# Designing a minibinder against a Streptomyces ESAT-6-like protein

The starting design is an 84-residue minibinder that lays two helices along the helices of its target, an ESAT-6-like protein from Streptomyces.

Target sequence: MASDPSQLVVNYGSLEKAAADIESAAKRLRGDLERVQQEVKKVAQTWEGEAQSAYMRVHVTWDQRADSMERTLMQIASKVRQASGEYQASDRKAAGRFDI

Starting binder: SSKEARAAFVARIEEAKIEAREALDEYKEKDVPELRRLLKALLSSPDVSEDGKKGLRVAEERVEKLDGDVEDLEKIMDSLIAAD

A model of the two together, with the target as the first chain:
Amino acid sequence: MASDPSQLVVNYGSLEKAAADIESAAKRLRGDLERVQQEVKKVAQTWEGEAQSAYMRVHVTWDQRADSMERTLMQIASKVRQASGEYQASDRKAAGRFDI
Amino acid sequence: SSKEARAAFVARIEEAKIEAREALDEYKEKDVPELRRLLKALLSSPDVSEDGKKGLRVAEERVEKLDGDVEDLEKIMDSLIAAD
């Protein structure tokens, strides 16, 4: 079944789910990165000479990049929630003008 | 006005999607290939023992999971606002 592409309708619950899904997926990506790093680190302890030195020089930079990517995605999820909350507040004010 | 509030909301969501895409694209185009290049170089090195190469092949298999994780994030970003 095709999604409903004609809908540009704000659904607060759907946006909260998307934000939570972004956070969950970002954490999963970070965990998978950590598993790769751990496997390489275990092997690097058995390396000799220049291979071990080359790995050690790259490892720190790679770890910092992985952390930065996760933080960016977590901030994006926060921005989605903030935009949703501000929009929801505006929508309630407009709806309040019809109350008796 | 509610028209202006809706437009601002859509713009903020689209900006968030662009930021996510840029981060994911940089990761896909720079960080992951750099890691694959390192693993390939080490697998080809005579200085790495056969036990070391066996572990590096395990790491290569795990790198493929990263492609799936990025794809999941891309699908979530594509779904944030339904459009006609």

On the binder's first helix, Phe9 sits among target Val10, Leu15, Ala83 and Tyr87. On its second, Leu66 and Leu73 meet hydrophobic target side chains, while Asp69 and Asp72 pair with target Arg28. All structures and binding changes here come from a model's prediction of each interface, not from measurement.

Each variant makes substitutions in the baseline, the best binder so far.

1. What happens with Ala23Lys in the first helix and Leu80Val in the tail? Predicted binding is about the same, so the start remains the baseline. Lys23 reaches target Met69 and Thr72 and hydrogen-bonds to Ser68, while Val80, like the leucine, only grazes the target. Added contacts need not improve a design.

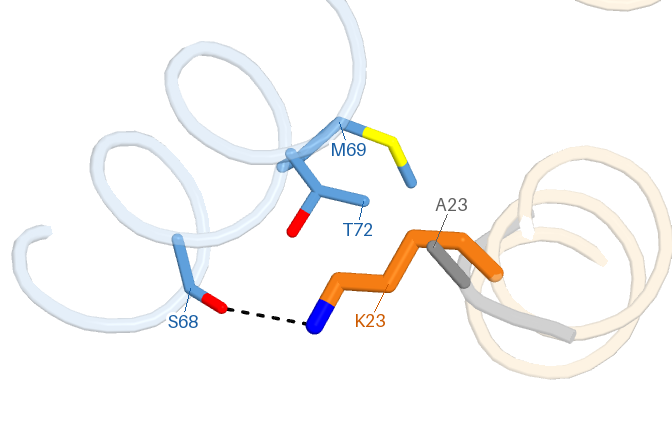
Ala23Lys beside target Ser68, Met69 and Thr72, with the old side chain gray, the new one orange and the target blue. These views use one predicted model apiece and draw its polar contacts as dashes; the discussion ignores those that don't recur across predictions.

2. How does the binder fare with two larger side chains, Phe9Trp and Ala82Leu? It ranks worse. The ring at 9 trades target Val10 for Leu8, Leu82 picks up Val10, and binder Glu34 loses its salt bridge to target Arg65. The bulkier ring may shift how the helix sits.

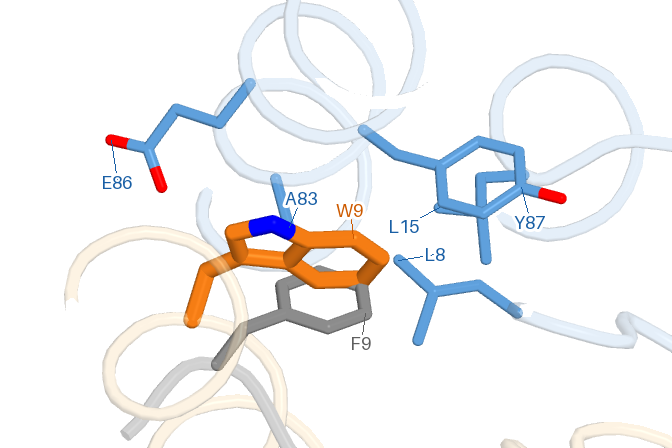
Phe9Trp near target Leu8, Leu15, Ala83 and Tyr87, with the old binder laid onto the new pose.

3. What about Asp31Tyr and Ile76Asn, one in each helix? The modelled interaction gets weaker. Tyr31 still lies against target Arg65 but cannot form the salt bridge, and polar Asn76 gives up the isoleucine's packing against target Asp21 and Ile22. Either loss could be responsible.

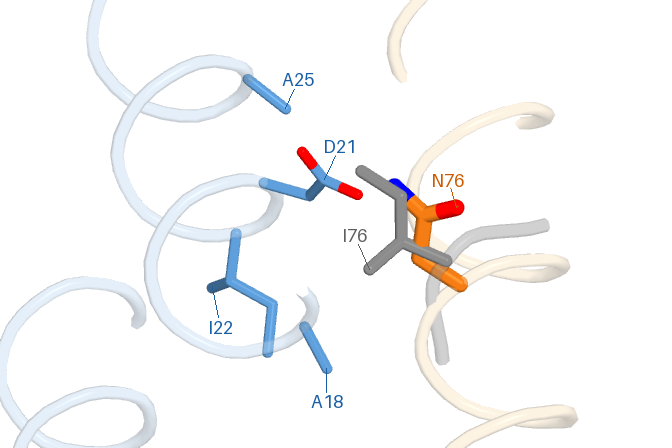
Ile76Asn facing target Ala18, Asp21, Ile22 and Ala25.

4. Where do Ala23Val and Arg62Lys take the design? To a predicted gain, and a new baseline. Alanine only brushed target Thr72, whereas valine rests against both it and Met69, plausibly filling a gap. Lys62 stays against target Arg35 without the close approach of like charges seen with arginine. Both could contribute.

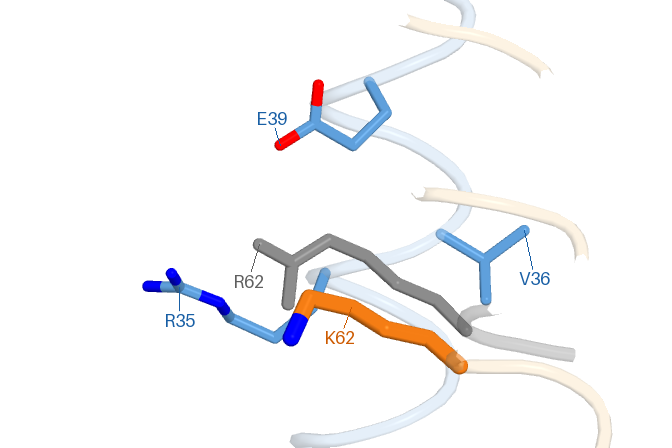
Arg62Lys beside target Arg35, Val36 and Glu39.

5. Do two modest substitutions, Arg12Lys and Asp69Asn, matter? The calculation disfavors them. Lys12 preserves the salt bridge to target Glu86. Asn69 hydrogen-bonds to target Arg28 and Asp32 but forfeits the ionic pairing with Arg28, which seems the likelier cost.

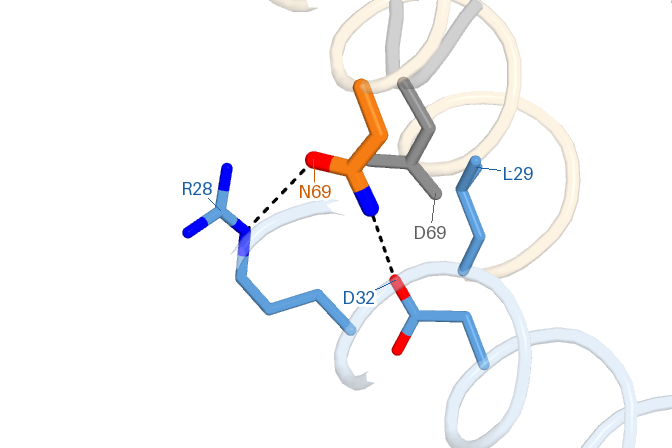
Asp69Asn with target Arg28, Leu29 and Asp32.

6. What follows from Ala20Gly and Leu38Tyr, both in the first helix? The variant ranks better and becomes the baseline. Position 20 hardly meets target Ile76 either way. Tyr38 retains target Val58 but, in this structure, drops the leucine's contact with Trp62. These contacts do not explain the gain.

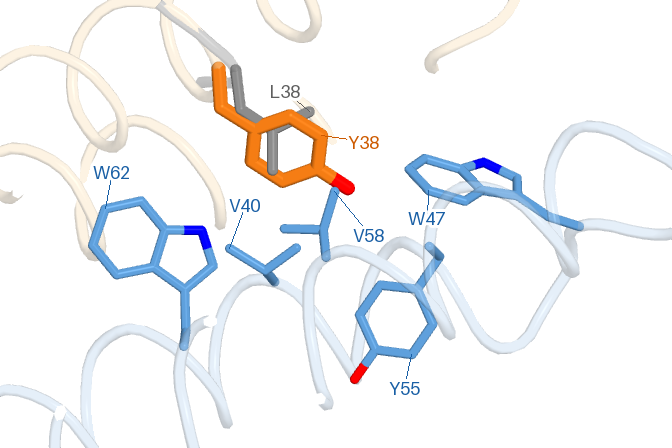
Leu38Tyr among target Val40, Trp47, Tyr55, Val58 and Trp62.

7. And Ile76Leu with Leu80Gln, toward the binder's C-terminus? Predicted binding is far weaker. Leu76 keeps target Asp21 and Ile22 but loses Ala18. Gln80 finds no lasting partner where leucine lay against target Ala18 and Val80, suggesting that an amide suits this nonpolar patch poorly.

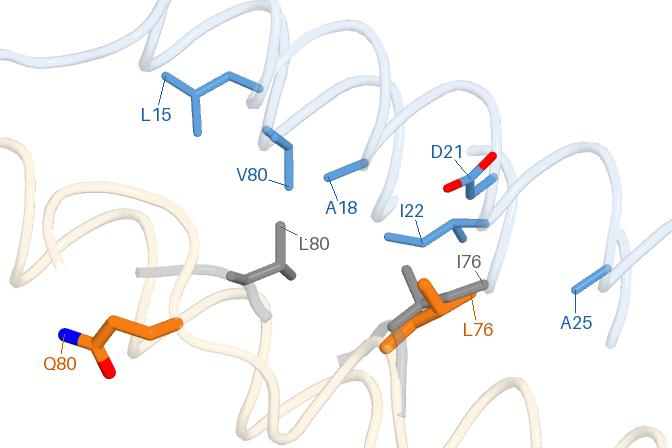
Ile76Leu and Leu80Gln near target Ala18, Asp21, Ile22 and Val80.

8. How do Phe9Tyr and the tail substitution Ala83Leu compare with the baseline? They bring a predicted loss. Tyr9 keeps the ring's neighbors except target Ser84, while Leu83 leaves target Leu8 and only skims Asn11. A hydroxyl may be unwelcome in the largely hydrophobic site around the ring, though the tail could also be responsible.

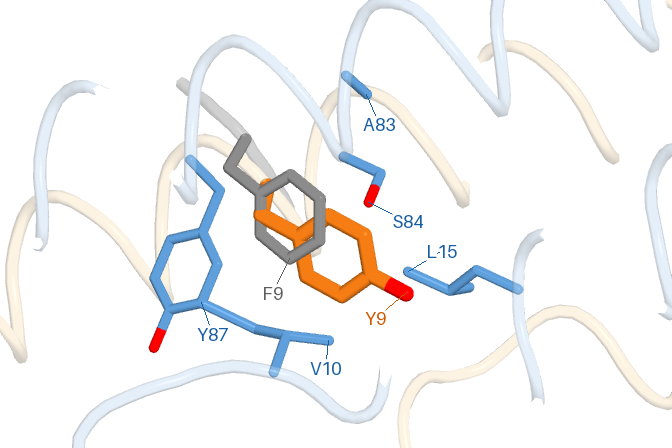
Phe9Tyr among target Val10, Leu15, Ala83, Ser84 and Tyr87.

9. What if two aromatic residues become aliphatic, through Tyr27Ile and Tyr38Leu? The modelled interaction weakens. Tyr27 spanned target Leu29 and Met69, but isoleucine reaches only Met69. Position 38 switches from target Val58 to Val40, and binder Glu34 loses its bridge to target Arg65. The rings' reach may help seat the first helix.

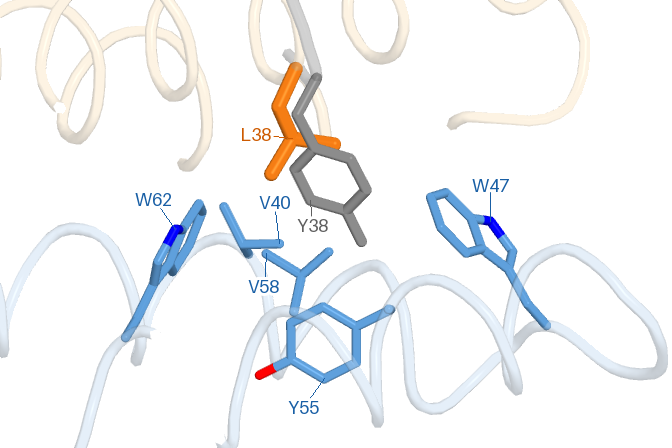
Tyr38Leu near target Val40, Val58 and Trp62.

10. Suppose two starting alanines return, with Gly20Ala and Val23Ala? This variant ranks worse. Ala20 gains packing against target Ile76, while Ala23 keeps target Met69 but lets go of Thr72. That fits a useful role for valine, although neither position is tested alone.

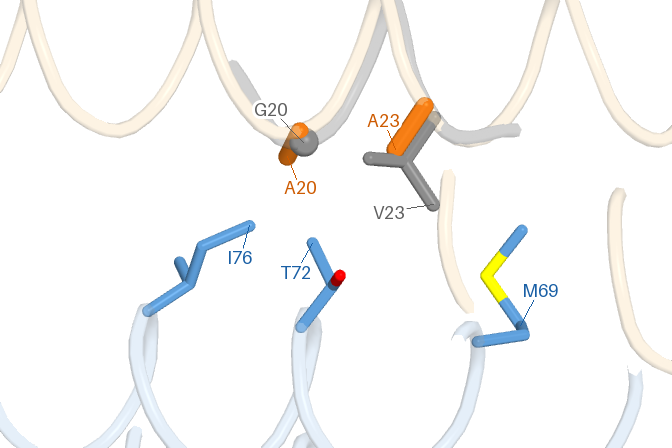
Val23Ala and Gly20Ala facing target Met69, Thr72 and Ile76.

11. What does the calculation make of Asp69Met and Leu80Ile? It disfavors the pair. Methionine retains packing against target Arg28 and Leu29 and removes a like charge near Asp32, but sacrifices the salt bridge. Ile80 holds target Ala18 and loses Val80. Relieving the repulsion apparently does not cover these losses.

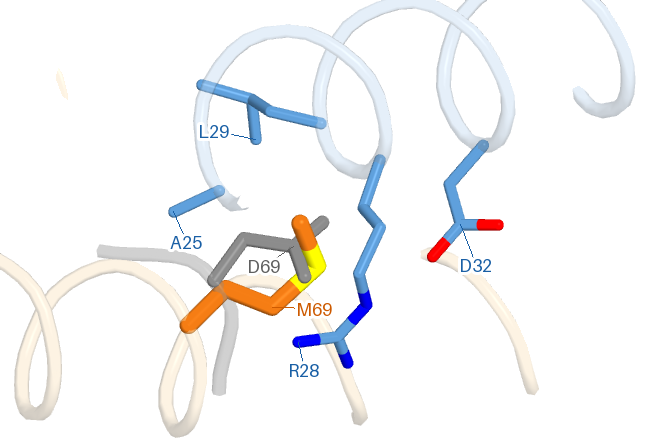
Asp69Met beside target Ala25, Arg28, Leu29 and Asp32.

12. How about Leu73Ile in the second helix and Asp84Val at the chain's end? Predicted binding is weaker. Ile73 still meets target Ala25 and Leu73 but no longer Ile22, perhaps because it branches nearer the backbone. Val84, like the aspartate, makes only glancing contact.

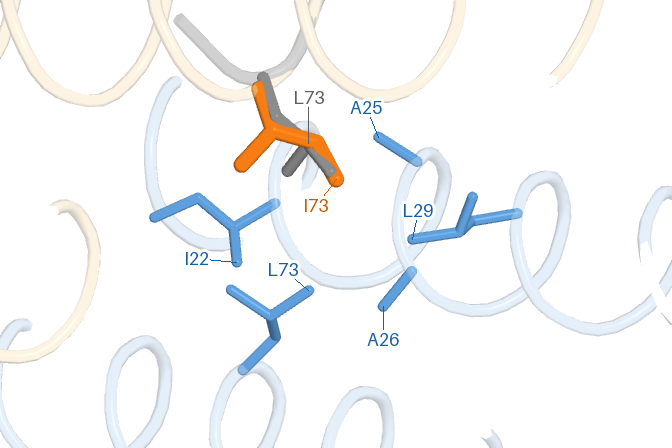
Binder Leu73Ile among target Ile22, Ala25, Leu29 and Leu73.

13. What comes of introducing charges with Leu42Arg and Ile81Asp? The modelled interaction gets stronger, and both substitutions enter the baseline. Arg42, late in the first helix, lies against target Trp47 as leucine did, while position 81 remains marginal to target Leu15. A cation can interact favorably with an aromatic ring, but the contacts leave the cause unresolved.

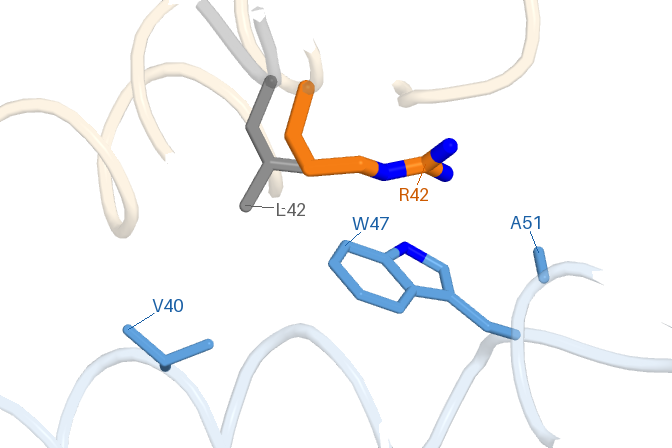
Leu42Arg beside target Val40, Trp47 and Ala51.

14. Does Lys65Pro in the second helix, together with Ala83Phe, alter the ranking? It stays about level, and neither is kept. Proline largely surrenders the lysine's contact with target Asp32, while the previously unengaged position 83 now meets target Leu8 and Val10. The effects may cancel, or both may be small.

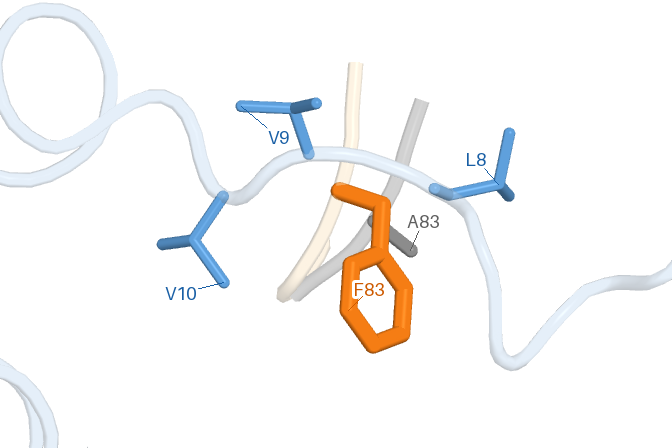
Binder Ala83Phe near target Leu8, Val9 and Val10.

15. What happens when two alanines grow, with Ala16Trp and Ala83Val? Predicted binding is essentially unchanged, and the baseline stands. Trp16 covers target Lys79, Val80 and Ala83, where alanine made little contact, and Val83 reaches target Leu8. Binder Glu19, however, loses its salt bridge to target Lys79, possibly offsetting the new packing.

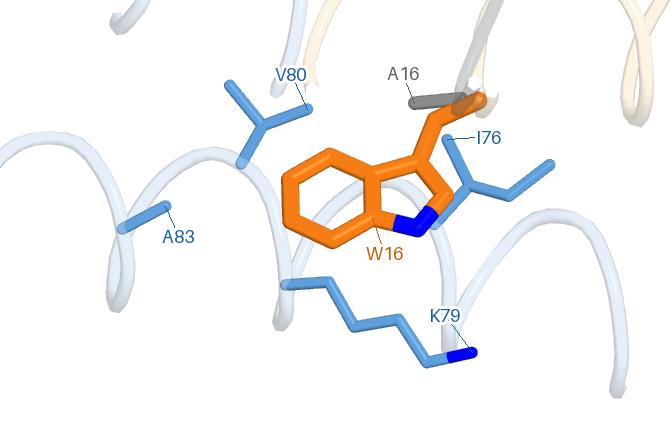
Ala16Trp facing target Ile76, Lys79, Val80 and Ala83.

16. And if Ala83Phe is paired with Lys30Arg? The variant ranks about the same and is set aside. Arg30 adds packing against target Arg65 but still puts positive charges close together, and Phe83 meets target Leu8. Extra contact from position 83 seems to offer little.

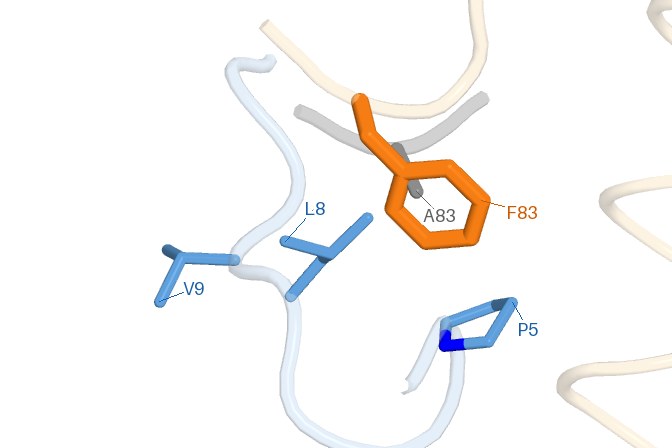
Binder Ala83Phe near target Pro5, Leu8 and Val9.

17. How do the bulkier Tyr38Trp and Met77Tyr fare? They give a predicted loss. Trp38 keeps target Val58 and exchanges Trp62 for Val40, Trp47 and Tyr55. Tyr77 adds target Leu73 and Ile76 to the methionine's contact with Ile22. Crowding is possible, but the broader contacts offer no clear explanation.

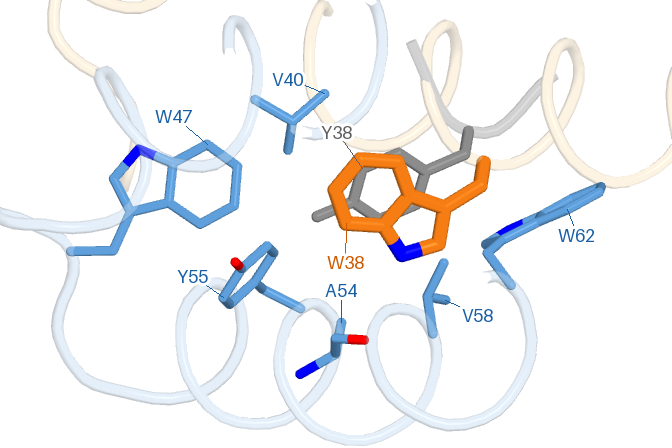
Tyr38Trp among target Val40, Trp47, Tyr55, Val58 and Trp62.

18. What results from Phe9Arg with Asp69Asn? The design ranks worse. Arg9 hydrogen-bonds to target Tyr87 but abandons hydrophobic Val10 and Leu15. Asn69 hydrogen-bonds to target Asp32 but loses Arg28. The new bonds appear to be poor compensation for nonpolar packing and a salt bridge.

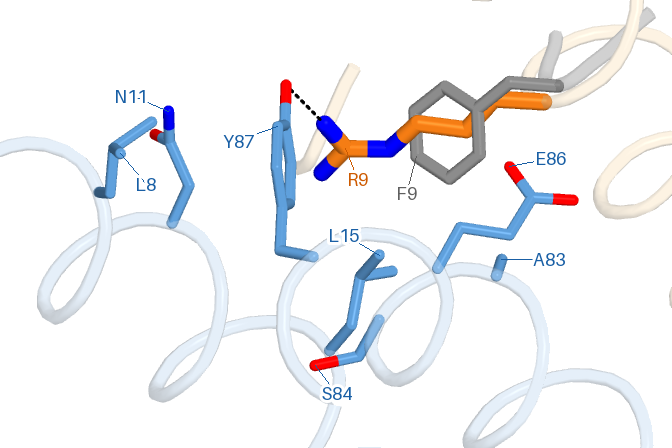
Phe9Arg near target Leu15, Ala83, Glu86 and Tyr87.

19. What do Arg12Gln and Asp69Tyr do? They make the modelled interaction much weaker. Gln12 still touches target Ala83, and Tyr69 keeps target Arg28 and Leu29 while hydrogen-bonding to Asp32. Yet the salt bridges to target Glu86 and Arg28 both disappear, and losing one from each binder helix may explain so large a drop.

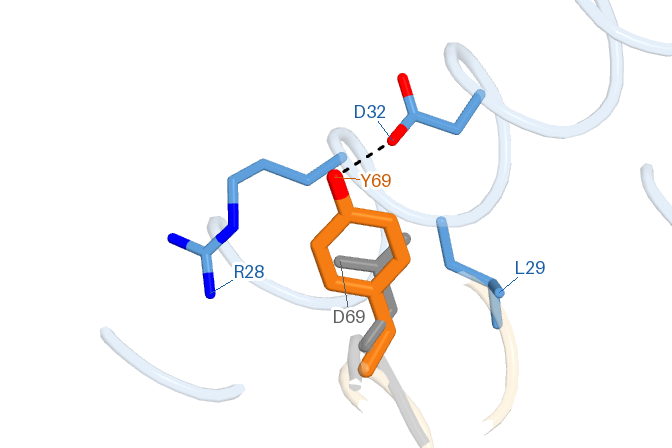
Asp69Tyr beside target Arg28, Leu29 and Asp32.

The best design is variant 13, carrying Ala20Gly, Ala23Val, Leu38Tyr, Leu42Arg, Arg62Lys and Ile81Asp. It ranks far better than the start, and its interface is predicted with confidence.

Final binder: SSKEARAAFVARIEEAKIEGREVLDEYKEKDVPELRRYLKARLSSPDVSEDGKKGLRVAEEKVEKLDGDVEDLEKIMDSLDAAD

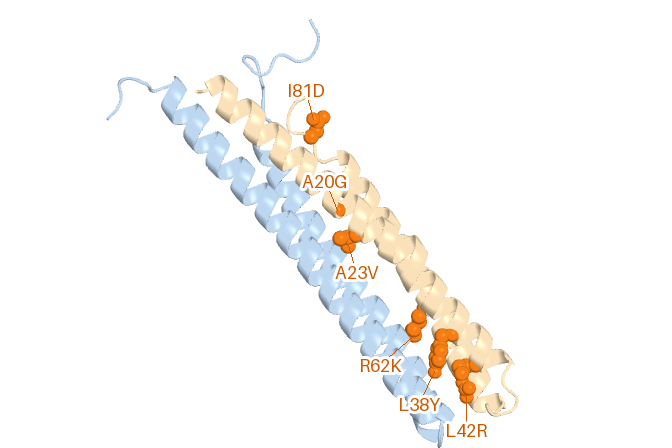
The final complex, with the target pale blue, the binder pale orange and side chains that differ from the start as orange spheres.

What, then, does this target want? The predictions favor closely fitted nonpolar packing along both binder helices. On the first, that means Phe9 against target Val10, Leu15 and Tyr87, Val23 against target Met69 and Thr72, Tyr27 across target Leu29 and Met69, and Tyr38 by target Val58 and Trp62. On the second helix and tail, Leu66, Leu73, Ile76 and Leu80 continue the strip.

They also favor complementary charges, especially binder Arg12 opposite target Glu86 and binder Asp69 opposite target Arg28, with further binder acids facing target Arg65 and Lys79. The favored design places Arg42 against target Trp47, and lysine rather than arginine beside target Arg35.

The calculation argues against neutralizing those salt bridges, putting polar groups at binder positions 9, 76 or 80, and enlarging the rings at 9 or 38, while extra bulk at 83 brings no evident benefit. Because the substitutions came in pairs, each single-position preference remains an inference.